The starting design is a 124-residue nanobody that has no reliably predicted placement on its target, a DUF2225 domain-containing protein from Oxalobacteraceae. All structures, and all gains or losses in binding, are computed rather than measured.

Target sequence: MNVERADKFMKILTKSLLLVVLALGGSIQAYAQDDSWGSLNSKAVAQSQQGQFTAAIATEKTALQVLQGTAAPLPLDMAAIMSNLAWLYSTQKQYTEAELFLQRALAIKEKVLGKDNKDVANTLSQLALVYRQNADSMEKRAATILASKSH

Starting nanobody: EVQLVESGGRLVRTGGSLRLSCAASGFTLSSYNMGWFRQAPGKEREVVAAISSSGSPTWHADFVKGRFTISRDNAKNTVYLQMNSLKPEDTAVYYCAATGGEAIPLFEELWAYWGQGTQVTVSS

Residues are numbered sequentially along each chain, not by an antibody scheme. Each step mutates the best nanobody so far, called the template, and is compared with it.

Introduced into the binder's CDR3 loop, L106N is a predicted setback for binding. A hydrophobic side chain becomes a polar amide of similar size, but neither version settles into a dependable pose, so contacts cannot explain the result.

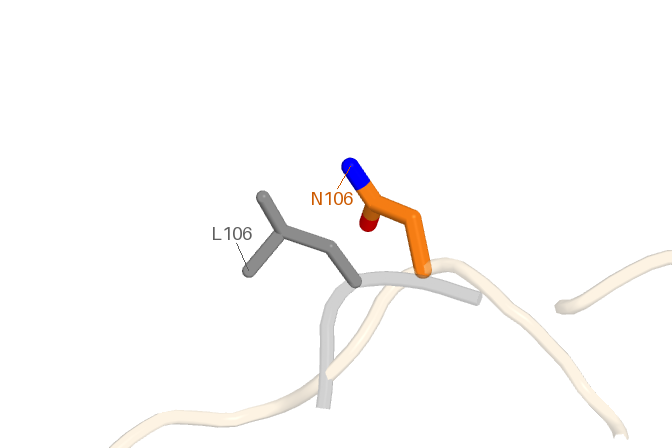
L106N, with the old binder laid onto the new pose, the old side chain gray and the new one orange; target residues, blue in other close-ups, are too distant to draw. The close-ups each come from a single predicted structure, whose polar contacts are dashed; some don't hold up in repeat predictions, and the text doesn't count them.

Following G101I+A103E, the nanobody is expected to bind less tightly. Both CDR3 mutations add bulk, and one adds a negative charge. The placement remains uncertain, and their effects cannot be separated.

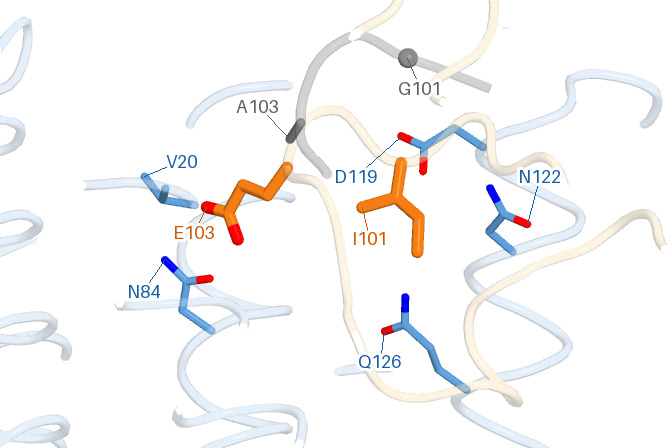
G101I+A103E near target V20, N84, D119, N122 and Q126, with the old binder laid onto the new pose.

L106D is classed as affinity-reducing in the prediction. Aspartate, like asparagine, fares worse than leucine, which suggests a preference for a nonpolar side chain, although there is no trustworthy pose to show why.

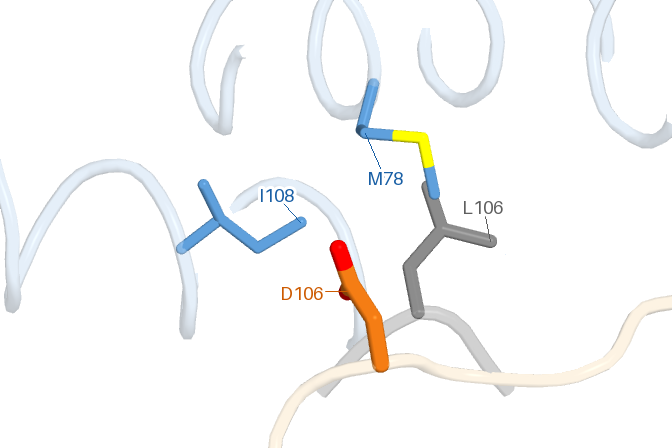
L106D near target M78 and I108, with the old binder laid onto the new pose.

Once P57N+T99I is in the sequence, predicted affinity is far higher, and this variant becomes the template. The nanobody now has a well-defined pose, with N57 in CDR2 against target G38 and I99 in CDR3 against target D119. Removing proline may let CDR2 fit the target helix, and isoleucine offers more packing surface than threonine, but neither mutation can be credited alone.

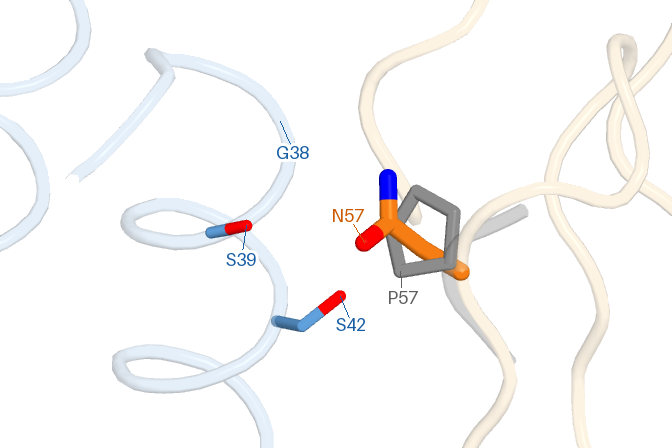
P57N beside target G38, S39 and S42.

With N57R+E109Q, modelled binding deteriorates. Binder R57 still meets target G38. In CDR3, E109 lies against target W87 and makes backbone hydrogen bonds to target N122 and Q126, whereas Q109 keeps only the bond to Q126. Binder L106 also loses touch with target S48. New contacts from binder W59, A103 and A112 to target S42, D77 and K118, respectively, apparently do not compensate.

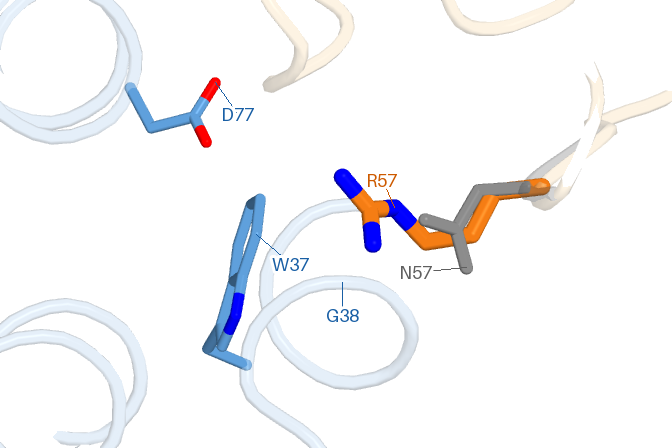
N57R near target W37, G38 and D77, with the old binder laid onto the new pose.

G101R is estimated to diminish binding greatly. In the template this CDR3 glycine only grazes target D77, and with arginine the nanobody no longer has a dependable pose. A nearby aspartate might seem to invite a positive charge, but the loop probably needs glycine's small size or backbone freedom here.

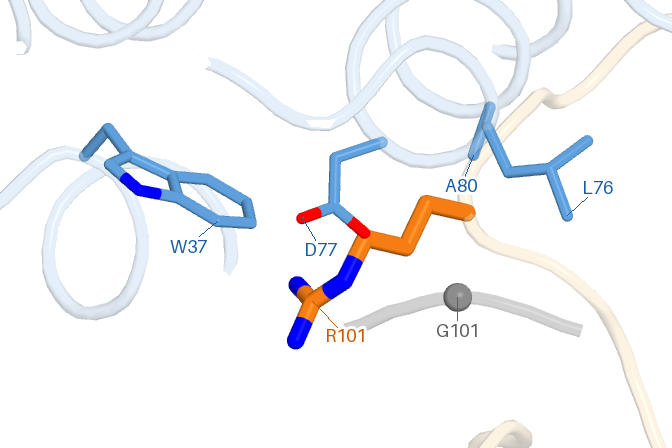
G101R laid onto the earlier pose, near target W37, L76, D77 and A80.

Introduced one position earlier, G100R is a large predicted improvement and is carried forward. Glycine has no lasting contact with the target, whereas arginine rests against target L76, plausibly using the hydrocarbon stretch of its long side chain. Framework V47 gains contact with target Q49, and binder A103 gains a backbone hydrogen bond to target D77, while the bond from binder E109 to target N122 is lost.

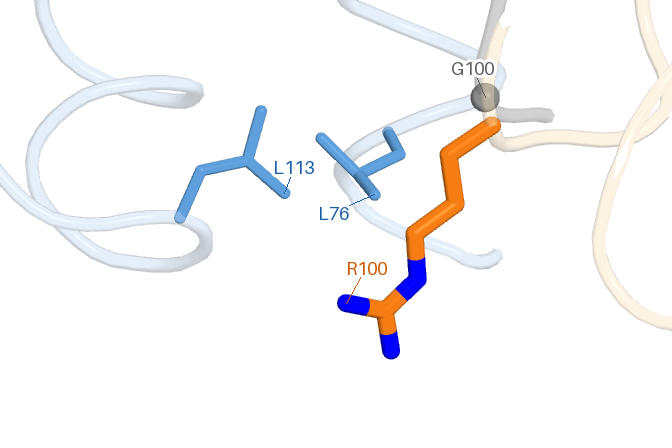
G100R beside target L76 and L113.

Following P105L, the nanobody is expected to bind far less tightly. The CDR3 proline only brushes target V45 and N84. Leucine reaches target A80, and binder E109 regains its bond to target N122, but binder F107 comes away from target F53. Proline's value may therefore lie in holding the loop in a shape that brings these aromatic rings together.

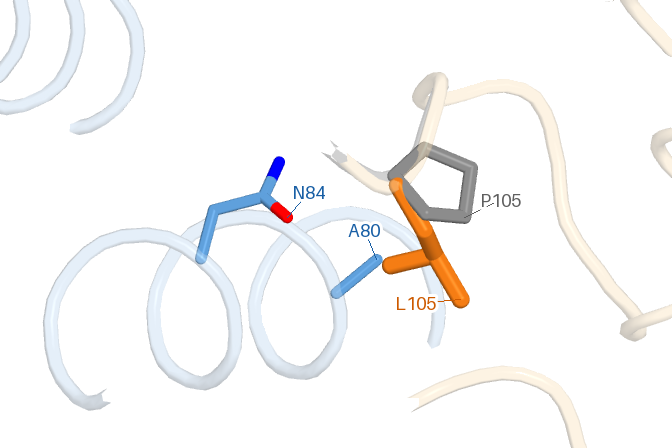
P105L beside target A80 and N84.

R100K+P105L is classed as strongly affinity-reducing in the prediction. Lysine preserves the contact with target L76, while L105 again meets target A80, with the same recovered hydrogen bond and the same lost aromatic contact. Because P105L alone gives a large loss, this step says little about lysine versus arginine.

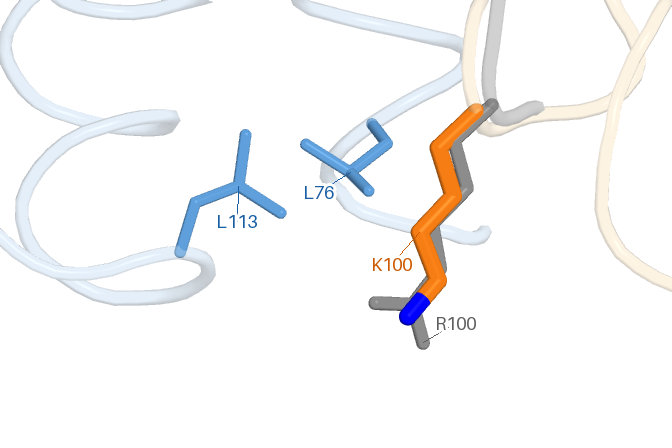
R100K beside target L76 and L113.

Once N57Q is in the sequence, computed affinity is about the same, and the template keeps asparagine. The longer amide retains target G38, adds contact with target S39 and hydrogen-bonds to target S42. Binder A103, however, loses its backbone bond to target D77, so the gains and the loss may cancel.

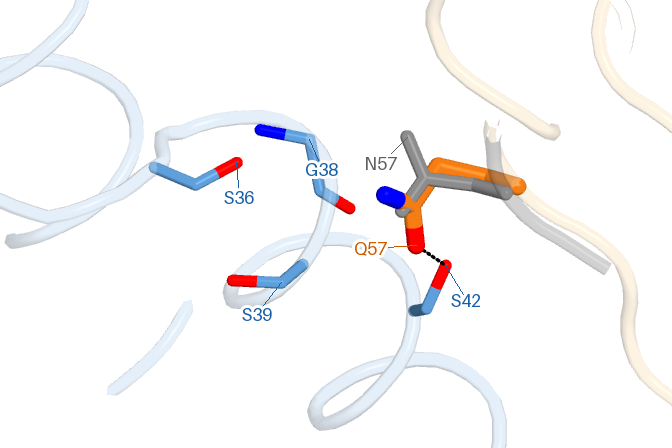
N57Q beside target S36, G38, S39 and S42.

With L106Q, modelled binding deteriorates sharply. The template's leucine nestles among target A44, V45, S48, N84 and L88 and makes a backbone hydrogen bond to N84. With glutamine, no reliable pose remains. This largely nonpolar patch between helices probably cannot repay the cost of burying a polar group, which would also fit the earlier results for asparagine and aspartate.

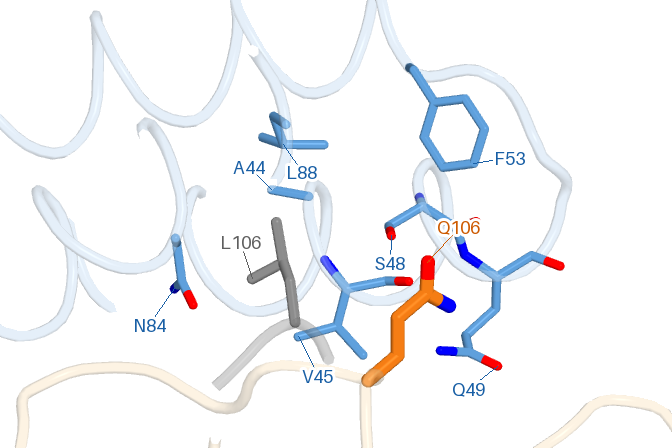
L106Q laid onto the earlier pose, among target A44, V45, S48, Q49, F53, N84 and L88.

S53G, in CDR2, is estimated to diminish binding. Neither serine nor glycine holds a contact with the target, so the effect is presumably indirect. Binder A103 loses its backbone bond to target D77, perhaps because a more flexible CDR2 supports CDR3 less well.

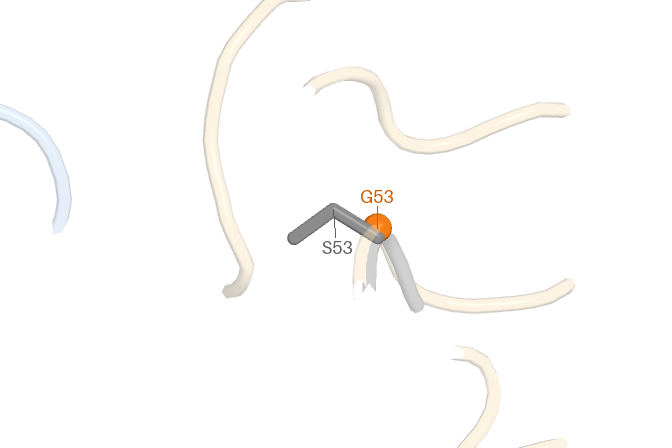
S53G, with no target residue near enough to draw.

Introduced into CDR3, L110Q is a predicted improvement and joins the template. Leucine lies against target S83, N84 and W87. Glutamine gives up S83, stays against W87 and forms a hydrogen bond to N84, suggesting that an amide suits this partly polar surface. Binder W111 also gains a backbone bond to target N122, while binder E109 loses its bond to target Q126.

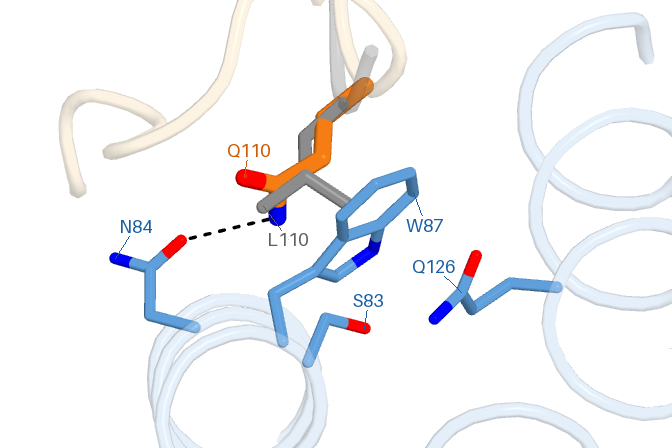
L110Q beside target S83, N84, W87 and Q126.

Following A103G, the nanobody is expected to bind less tightly. This CDR3 alanine sits against target W37, whereas glycine makes only glancing contact with target W37, N41, D77 and A80. Removing the methyl group probably costs packing against the indole ring and may also loosen the loop.

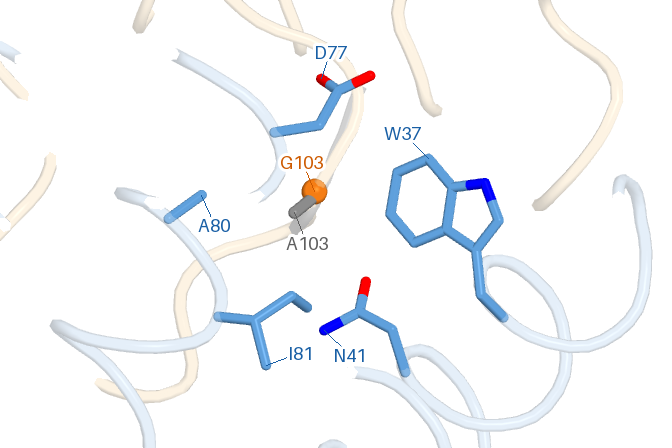
A103G among target W37, N41, D77, A80 and I81.

I104W+L106I is classed as strongly affinity-reducing in the prediction. At binder position 104, tryptophan keeps the backbone bonds to target N41 and N84 but trades contact with target V45 for packing and a hydrogen bond at target S42. Binder I106 retains leucine's partners and adds target W87. Farther away, binder V47, I99 and W111 lose their contacts with target Q49, D119 and N122, respectively. The extra bulk or altered branching may shift the whole nanobody, though the two mutations cannot be separated.

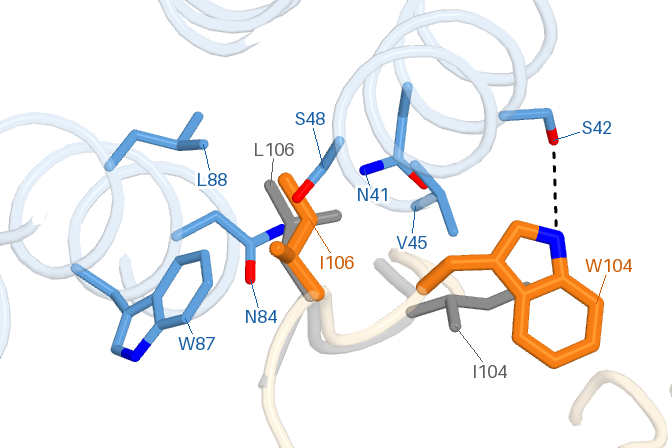
I104W+L106I among target N41, S42, V45, S48, N84, W87 and L88.

The best design in the series carries P57N+T99I+G100R+L110Q. Its predicted binding is far better than that of the starting nanobody, and its interface is modelled with confidence.

Final sequence: EVQLVESGGRLVRTGGSLRLSCAASGFTLSSYNMGWFRQAPGKEREVVAAISSSGSNTWHADFVKGRFTISRDNAKNTVYLQMNSLKPEDTAVYYCAAIRGEAIPLFEEQWAYWGQGTQVTVSS

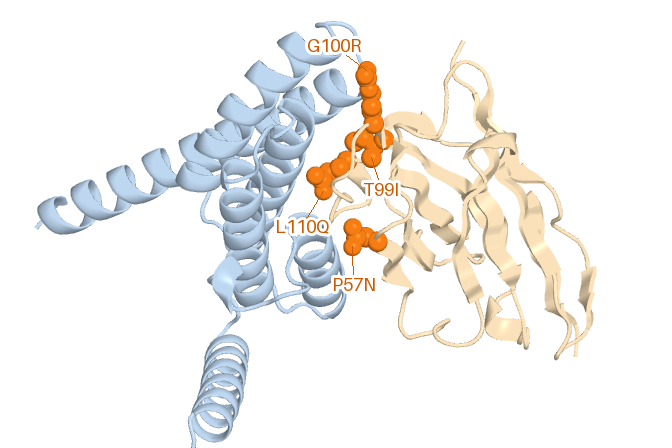
The whole final complex, with the target pale blue, the binder pale orange and the side chains that differ from the start as orange spheres.

On this mostly helical face of the target, the predictions favor an interface carried by CDR3. At its center are hydrophobic side chains: I104 on target V45, L106 among target A44, V45 and L88, and F107 against target F53, W87, L88 and T91. Backbone hydrogen bonds tie the loop to target N41, D77, N84 and N122. At binder position 110, an amide that bonds to target N84 while touching W87 is preferred to leucine.

Around this center, the predictions favor a long side chain such as arginine at 100 to reach target L76, and alanine over glycine at 103 against target W37. Asparagine and glutamine serve about equally at 57, beside target G38, and I99, introduced together with N57, meets target D119. Binder V47 and W59 cover the area around target Q49, while A112 and Y113 rest on target K118.

The predictions also favor keeping binder S53, G101 and P105, which touch the target little or not at all and probably shape the loops. They argue against polar or charged residues at 106, against the pairs N57R+E109Q and I104W+L106I, and against adding local contacts at the expense of those across the rest of the interface.